Researcher: The target is a DUF4440 domain-containing protein from Betaproteobacteria: MTPPAGRGGADLAAQLLALETALQSQAVRADSARLAALLADEFVEFGSSGNRWTRAATLADLPEEQFCQRSISQFQVRWLADDAAFVTYHCLRHASAALPAGASWRSSLWKWRDGRWQMAFHQGTPIPG

The starting binder is a nanobody: QVQLQESGGGLVQPGGSLRLSCAASGFTISNYDLSWVRQAPGEGREWVSYIDSFFGTPYYARSVKGRFTIARDNVKNTLYLLMDSLKSDDTAVYYCARVDDDGPLRGIRVHWGQGTQVTVSS

Structure prediction before any mutation:
């Protein structure tokens, strides 16, 4: 259903912002095929709390997790290679029943592979409240 | 296996004090964000205090600020909530929670305890 992200040009930031936003959406979380297509086989995330998450762990756990809304701002993208892009952004995790709102700086590595962008790495660094 | 066991609840008069404890096993409490969350009858859950593992900064909901204190005892692997100047609308089941940070695809992962009842009544 979802068209593949294009490689290129002046709209790279818009493309990758759309993919980052999709990964944080409830609709994509409910669609395991879409989720799996956006993550590289080697995907690893270092979470803001110090946990390390693999692709397999992410795909296995997501249906059981409580959705928490996040907002992206200050999105920036830089090419690292013909097939690799680096993004950084501010992420606001909205308050929920369990905790107050919190913010972090995030970074991601996106790889162009098999005709689509795939996230290979993500890391968050908490911003003190 | 992650486990959280709350204790210390009970019946107390308005203006009184209680100390809630949350004994943790299966993880080291200083490595994780921790929260106290309460649920009054017929209402949803509402966080009242939170401590950030990375910075160690305590946070309080406006309704309890100045009356409640969150604290950790890393030797006993136990989280506390010291509640002073209790009011009738503090009556609730109080839960201890471990909150895991998640990546862009994940929500907040919360590991709940079983809860301990606090009743503030004259």
């Amino acid at each position: 259903m979802t068209p593949p992200a294009g490689r290129g040009g002046a709209d790279l930031a818009a493309q990758l912002l759309a993919l980052e936003t999709a990964l944080q959406s409830q609709a994509v979380r409910a669609d395991s095929a879409r989720l799996a297509a956006l993550l590289a086989d080697e995907f690893v995330e270092f979470g803001s709390s110090g946990n390390r998450w693999t692709r397999a762990a992410t795909l296995a756990d997501l249906p059981e997790e409580q959705f928490c809304q996040r907002s992206i701002s200050q999105f920036q993208v830089r090419w690292l290679a013909d097939d690799a892009a680096f993004v950084t952004y501010h992420c606001l995790r909205h308050a929920s029943a369990a905790l107050p709102a919190g913010a972090s700086w995030r970074s991601s590595l996106w790889k162009w592979r098999d005709g689509r962008w795939q996230m290979a790495f993500h890391q968050g660094t908490p911003i003190p409240g | 296996q992650v486990q959280l066991q709350e204790s210390g609840g009970g019946l107390v008069q308005p203006g009184g004090s209680l100390r809630l404890s949350c004994a943790a096993s299966g993880f080291t409490i200083s490595n994780y964000d921790l929260s106290w969350v309460r649920q009054a009858p017929g209402e949803g859950r509402e966080w009242v205090s939170y401590i950030d593992s990375f910075f160690g900064t305590p946070y309080y909901a406006r309704s309890v600020k100045g009356r409640f204190t969150i604290a950790r005892d890393n030797v006993k692997n136990t989280l506390y909530l010291l509640m002073d100047s209790l009011k009738s609308d503090d009556t609730a089941v109080y839960y201890c929670a471990r909150v895991d940070d998640d990546g862009p695809l994940r929500g907040i992962r919360v590991h709940w305890g079983q809860g301990t009842q606090v009743t503030v009544s004259s």

How does it sit?

Modeller: All structures and outcomes here are a model's predictions, plausible but untested. With each chain numbered sequentially, the binder's Trp47 and Tyr50 lie against target Leu99 and Pro100, while CDR2 also meets the target's tail. CDR3 reaches across target Trp53, Glu65 and Arg70.

Researcher: The first round combines Phe54→Ile, Asp101→Pro and Arg106→Lys. Phe54 rests on target Pro126, Asp101 grazes target Ser48 and Arg70, and binder Arg106 forms salt bridges with target Asp61 and Glu65. Does predicted affinity go up or down?

Modeller: Up, by a lot, making this the current lead. Ile54 and Pro101 touch little, and Lys106 gives up the salt bridges, but binder Asp102 gains hydrogen bonds to target Ser48 and Trp53. CDR3 may be better seated, though no single substitution can take the credit.

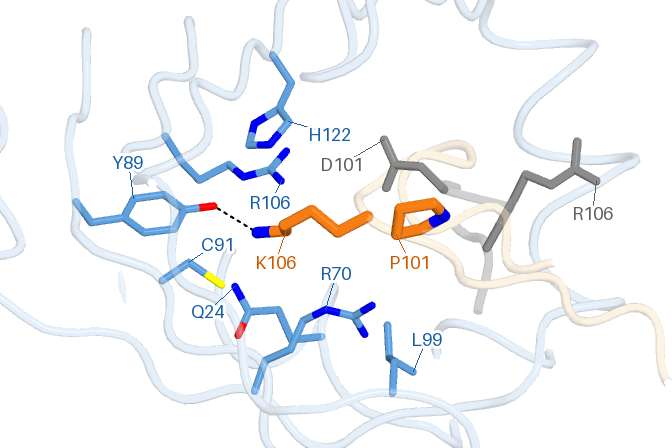
Arg106→Lys and Asp101→Pro near target Arg70 and Arg106, with the old binder overlaid on the new pose, old side chains gray, new ones orange and target residues blue. Each close-up shows one of several predicted models, with close polar atoms joined by dashes; the text counts only contacts that most of the models share.

Researcher: Next come Ile54→Val, Gly107→Asn and Ile108→Pro. Ile54 brushes target Pro126, Gly107 brushes target Glu65, and Ile108 pairs backbones with target Gln66. Does modelled binding improve on the current lead?

Modeller: No, it declines sharply. Asn107 hydrogen-bonds to target Arg29 and Arg70, but Val54 has no steady contact, and Pro108, lacking an amide hydrogen, loses the backbone pairing. Binder Asp102 also loses its bonds to target Ser48. Together, the losses probably outweigh the gains.

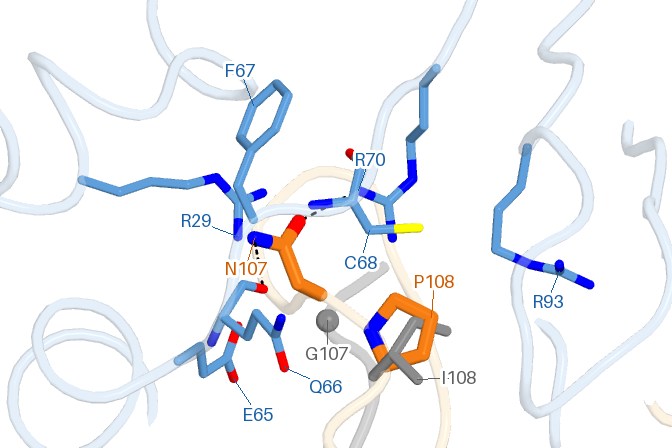
Gly107→Asn and Ile108→Pro beside target Arg29, Gln66 and Arg70.

Researcher: Gly103→Ser replaces a residue that just skims target Glu45 and Trp53. Is predicted binding stronger or weaker?

Modeller: Much weaker. Ser103 hydrogen-bonds to target Glu45 and Arg70, yet binder Asp102 loses contacts with target Gly47 and Ser48. Glycine may permit a backbone shape that keeps its neighbor in place.

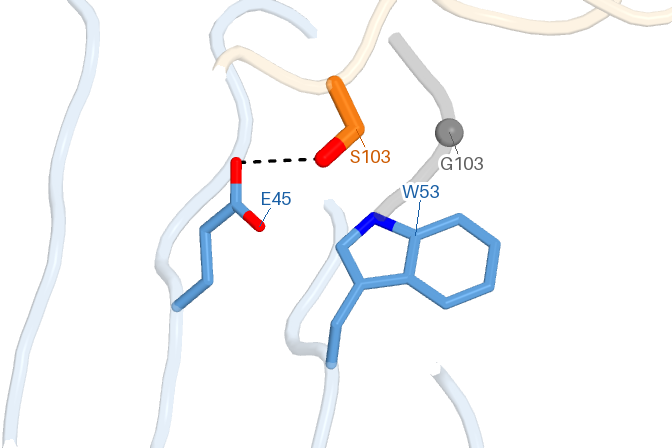
Gly103→Ser beside target Glu45 and Trp53.

Researcher: Now take Asp102→Arg, Gly103→Ser and Arg109→Asn. Asp102 bonds to target Ser48 and Ser49, Gly103 skims target Glu45, and Arg109 pairs with target Asp61. Which way does computed affinity move?

Modeller: Down. The pose shifts, Arg102 lands near the like-charged target Arg93, and Asn109 loses the salt bridge, although Ser103 bonds to target Glu45. Repulsion and lost polar contacts could both contribute.

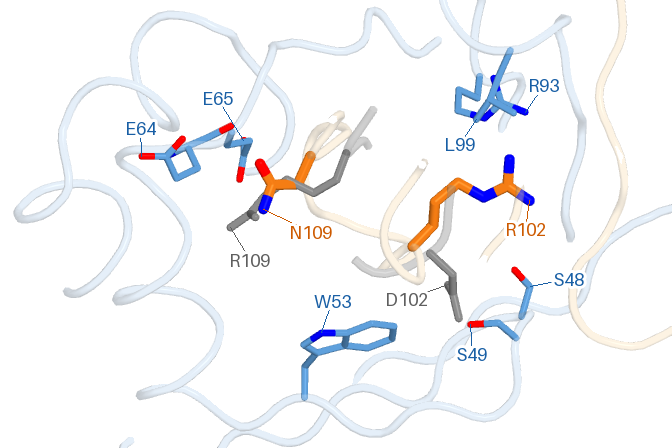
Asp102→Arg and Arg109→Asn with target Ser48, Glu64 and Arg93.

Researcher: What about Ser35→Lys, Phe55→Leu and Tyr59→Trp? Ser35 bonds to target Ala98's backbone, Phe55 covers target Pro126 and Pro128, and Tyr59 meets target Pro100 and Gly129. Is binding expected to improve?

Modeller: No, it falls steeply. Lys35 keeps the bond, but Leu55 has no lasting contact, Trp59 retains only packing against target Gly129, and binder Val110 and Trp112 come away from target Ala98. Lost packing is a plausible cause, with the blame unresolved among the three.

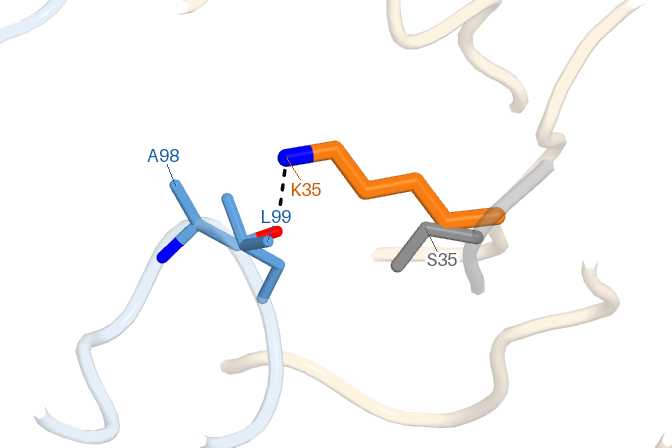
Ser35→Lys beside target Ala98 and Leu99.

Researcher: Pro104→Arg changes a residue nestled against target Trp53, Thr58, Asp61 and Leu62. Stronger or weaker in the model?

Modeller: Far weaker. Arg104 reaches a different patch, forming a salt bridge with target Glu20 and a hydrogen bond with target Tyr89, while binder Phe55, Tyr59 and Asp102 each lose some packing. Accommodating the long side chain probably disturbs the wider fit.

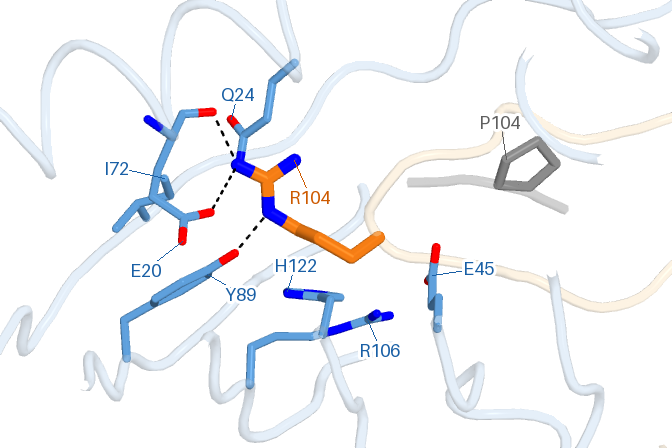
Pro104→Arg near target Glu20 and Tyr89, with the old binder overlaid on the new pose.

Researcher: Pro58→Leu alters a CDR2 residue with no stable target contact. Does that push predicted affinity up or down?

Modeller: Up, and it joins the current lead. Leu58 has no stable contact either, so the interface does not explain the gain. An effect on CDR2's shape is possible.

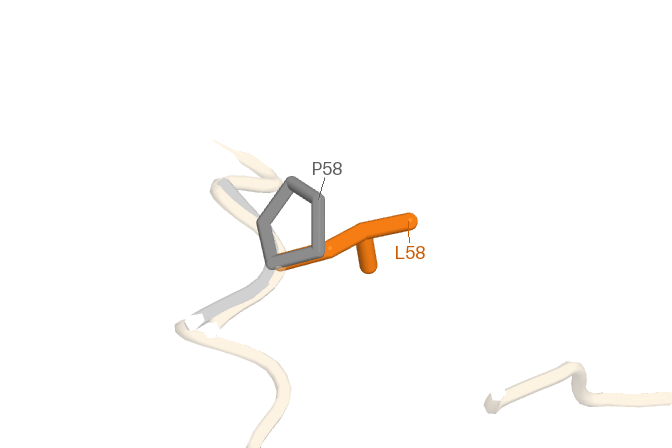
Pro58→Leu, with no target residue near enough to draw.

Researcher: Tyr50→Ile replaces the ring lying against target Leu99 and Pro100. Is modelled binding better than the current lead's?

Modeller: No, it is much worse. Ile50 touches the same two residues, so the contacts offer no clear explanation. A broad aromatic face may cover this nonpolar patch better than a smaller, branched side chain.

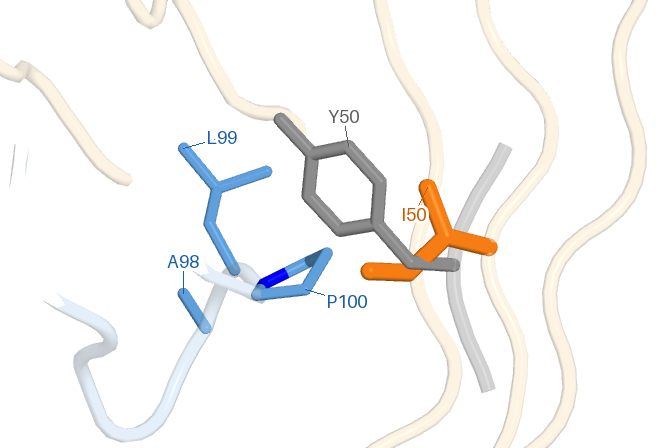
Tyr50→Ile beside target Ala98, Leu99 and Pro100.

Researcher: Gly103→Ser returns, now with binder Leu58 present. The glycine still grazes target Glu45 and Trp53. Is the prediction stronger or weaker binding?

Modeller: Weaker. Serine again bonds to target Glu45 and Arg70, and binder Asp102 again loses contacts with target Gly47 and Ser48. The repetition suggests that this is a poor trade.

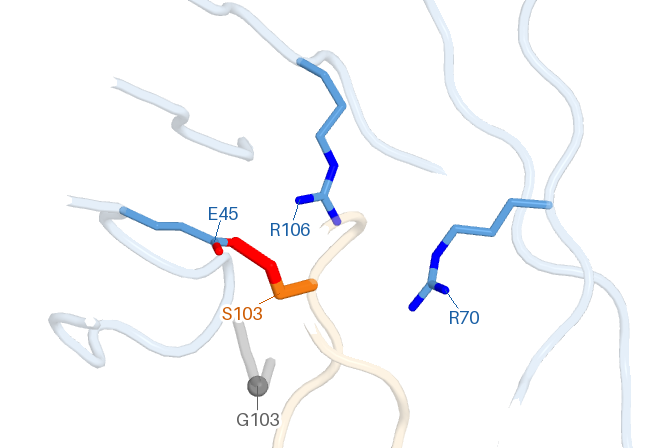
Gly103→Ser near target Glu45 and Arg70, with the old binder overlaid on the new pose.

Researcher: With Pro101→Thr, the outgoing proline only brushes target Arg93. Does expected affinity rise or fall?

Modeller: It rises, so Thr101 enters the current lead. It merely grazes target Leu99, but binder Lys106 gains a hydrogen bond to target Ser48, and its charge no longer crowds that of target Arg106. The benefit may come indirectly, from releasing proline's constraint on the loop.

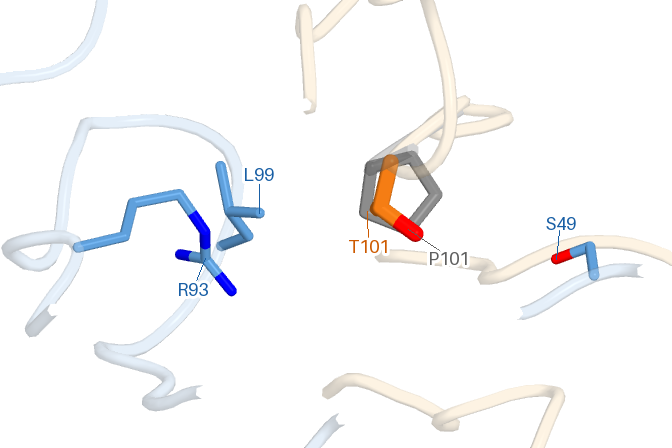
Pro101→Thr with target Ser49, Arg93 and Leu99.

Researcher: Consider Leu105→Asp. The leucine fits against target Thr58, Leu62 and His122, and its backbone bonds to target Arg29 and Glu45. Does computed binding improve?

Modeller: No, it drops greatly. Asp105 makes only glancing contact with target Leu23, Arg29 and Glu45. A short carboxylate probably cannot replace leucine's hydrophobic packing, especially beside a glutamate.

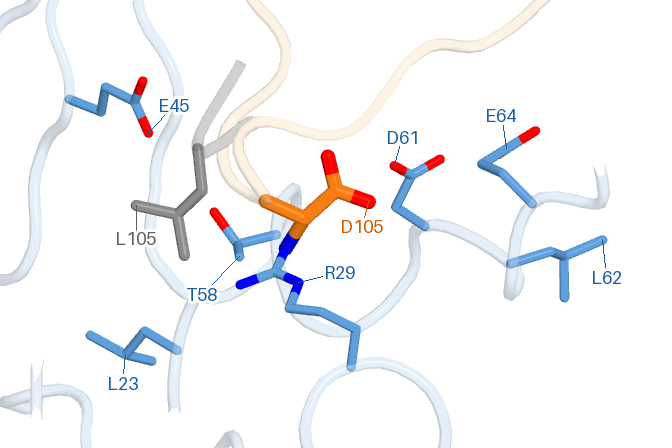
Leu105→Asp among target Leu23, Arg29, Glu45 and Leu62.

Researcher: Pro104→Phe replaces the proline resting on target Trp53, Thr58 and Asp61. Which word fits its predicted binding, stronger or weaker?

Modeller: Weaker. Like arginine, phenylalanine sits instead against target Gln24, Arg106 and His122. Binder Asp102 rearranges and loses its hydrogen bond to target Ser48. Both large replacements seem to unsettle a loop that compact proline holds in shape.

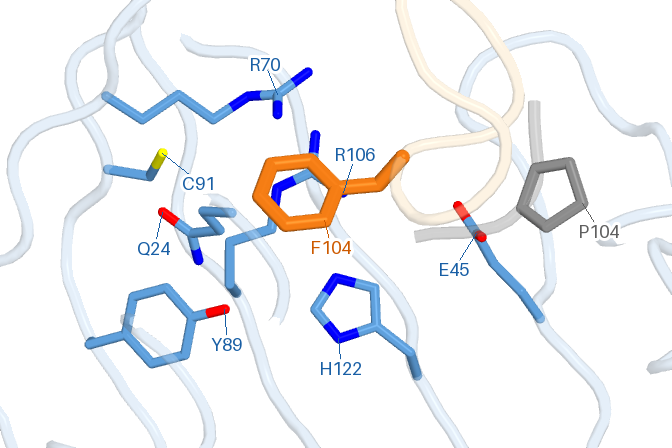
Pro104→Phe near target Gln24, Arg106 and His122, with the old binder overlaid on the new pose.

Researcher: Tyr50→Ile comes up again, this time alongside binder Thr101. The tyrosine still covers target Leu99 and Pro100. Up or down for modelled affinity?

Modeller: Far down. Isoleucine again keeps both partners, which suggests that touching the same residues need not mean fitting them equally well.

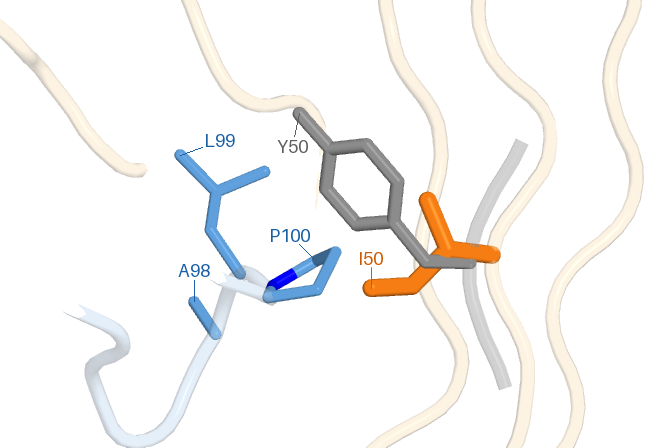
Tyr50→Ile with target Ala98, Leu99 and Pro100.

Researcher: Asp102→Leu changes a residue hydrogen-bonded to target Ser48, Ser49, Asn51 and Trp53. Does predicted binding improve on the current lead?

Modeller: No, it declines. Leu102 only skims target Trp53 and Glu65, and binder Pro104 slips off target Trp53 and Thr58. Leucine's side chain cannot accept hydrogen bonds, so this lone substitution supports the idea that aspartate anchors CDR3.

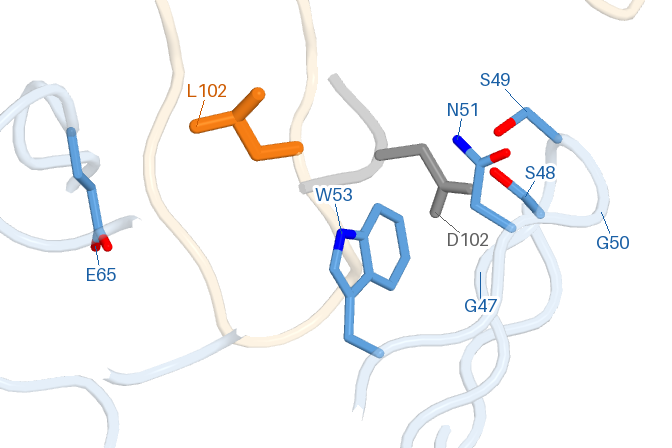
Asp102→Leu beside target Ser48, Ser49, Asn51 and Trp53.

Researcher: Leu105→Trp enlarges the side chain lying against target Thr58, Leu62 and His122. Is computed binding stronger or weaker?

Modeller: Weaker. Trp105 keeps the backbone bonds and the contact with target His122, but exchanges the other two partners for target Leu23, Phe43 and Met119. It costs less than aspartate, suggesting that the site prefers a hydrophobic residue of about leucine's size.

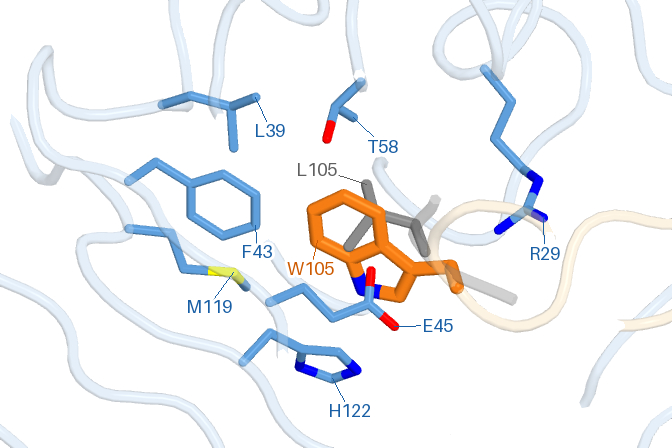
Leu105→Trp among target Phe43, Met119 and His122.

Researcher: In Arg109→Tyr, the outgoing arginine has a salt bridge to target Asp61 and lies along target Glu64. Does predicted affinity go up or down?

Modeller: Neither direction, it seems, so the current lead stands. Tyr109 bonds to the backbones of target Asp61 and Leu62 and leans on target Glu64 and Glu65, which may offset the missing salt bridge.

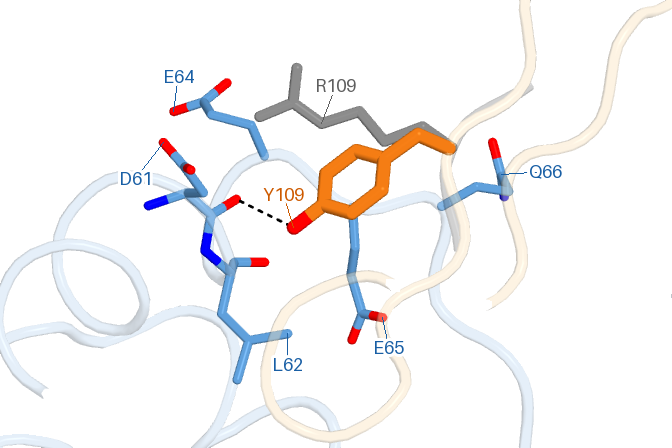
Arg109→Tyr beside target Asp61, Leu62, Glu64 and Glu65.

Researcher: Take Tyr50→Pro, Tyr59→Arg and Ile108→Pro together. Both tyrosines touch target Pro100, while Ile108 pairs backbones with target Gln66 and rests against target Cys68, Arg93 and Leu99. Is binding expected to improve?

Modeller: No, it declines severely. The model cannot place this binder reliably, so there are no new contacts to interpret. The prolines may distort the backbone, but the three effects cannot be separated.

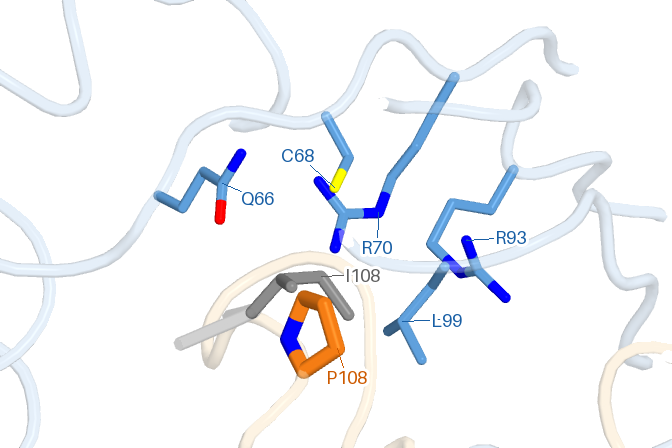
Ile108→Pro with target Gln66, Cys68, Arg93 and Leu99.

Researcher: Which design ranks best overall?

Modeller: The one carrying Phe54→Ile, Pro58→Leu, Asp101→Thr and Arg106→Lys relative to the start. Its predicted binding is far better than the starting design's, and its interface is modelled with confidence.

Its sequence is: QVQLQESGGGLVQPGGSLRLSCAASGFTISNYDLSWVRQAPGEGREWVSYIDSIFGTLYYARSVKGRFTIARDNVKNTLYLLMDSLKSDDTAVYYCARVDTDGPLKGIRVHWGQGTQVTVSS

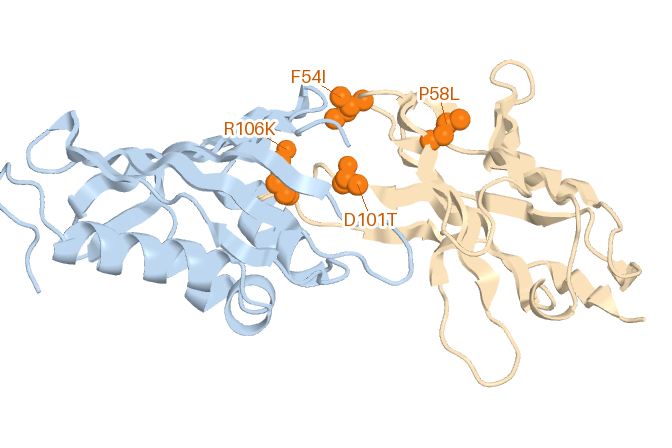
The whole final complex, with the target pale blue, the binder pale orange and side chains that differ from the start as orange spheres.

Researcher: What does this target want from a binder?

Modeller: In CDR3, the predictions favor Asp102 to hydrogen-bond with the target's Ser48 loop, followed by flexible Gly103, compact Pro104 and medium-sized, hydrophobic Leu105. Threonine is preferred to proline at binder position 101, and position 109 accepts arginine or tyrosine. The best design also has Lys106 and a backbone pairing from Ile108 to target Gln66, though neither is tested alone.

Elsewhere, they favor aromatic Tyr50 against target Leu99 and Pro100, with binder Trp47 and Tyr59 on the same loop, Phe55 on the target's tail, and Leu58 outside the contact surface. They argue against bulky residues at binder position 104, aspartate or tryptophan at 105 and, less certainly, proline at 108. New hydrogen bonds are no guarantee of a better prediction, particularly when they cost binder Asp102 its hold on the target.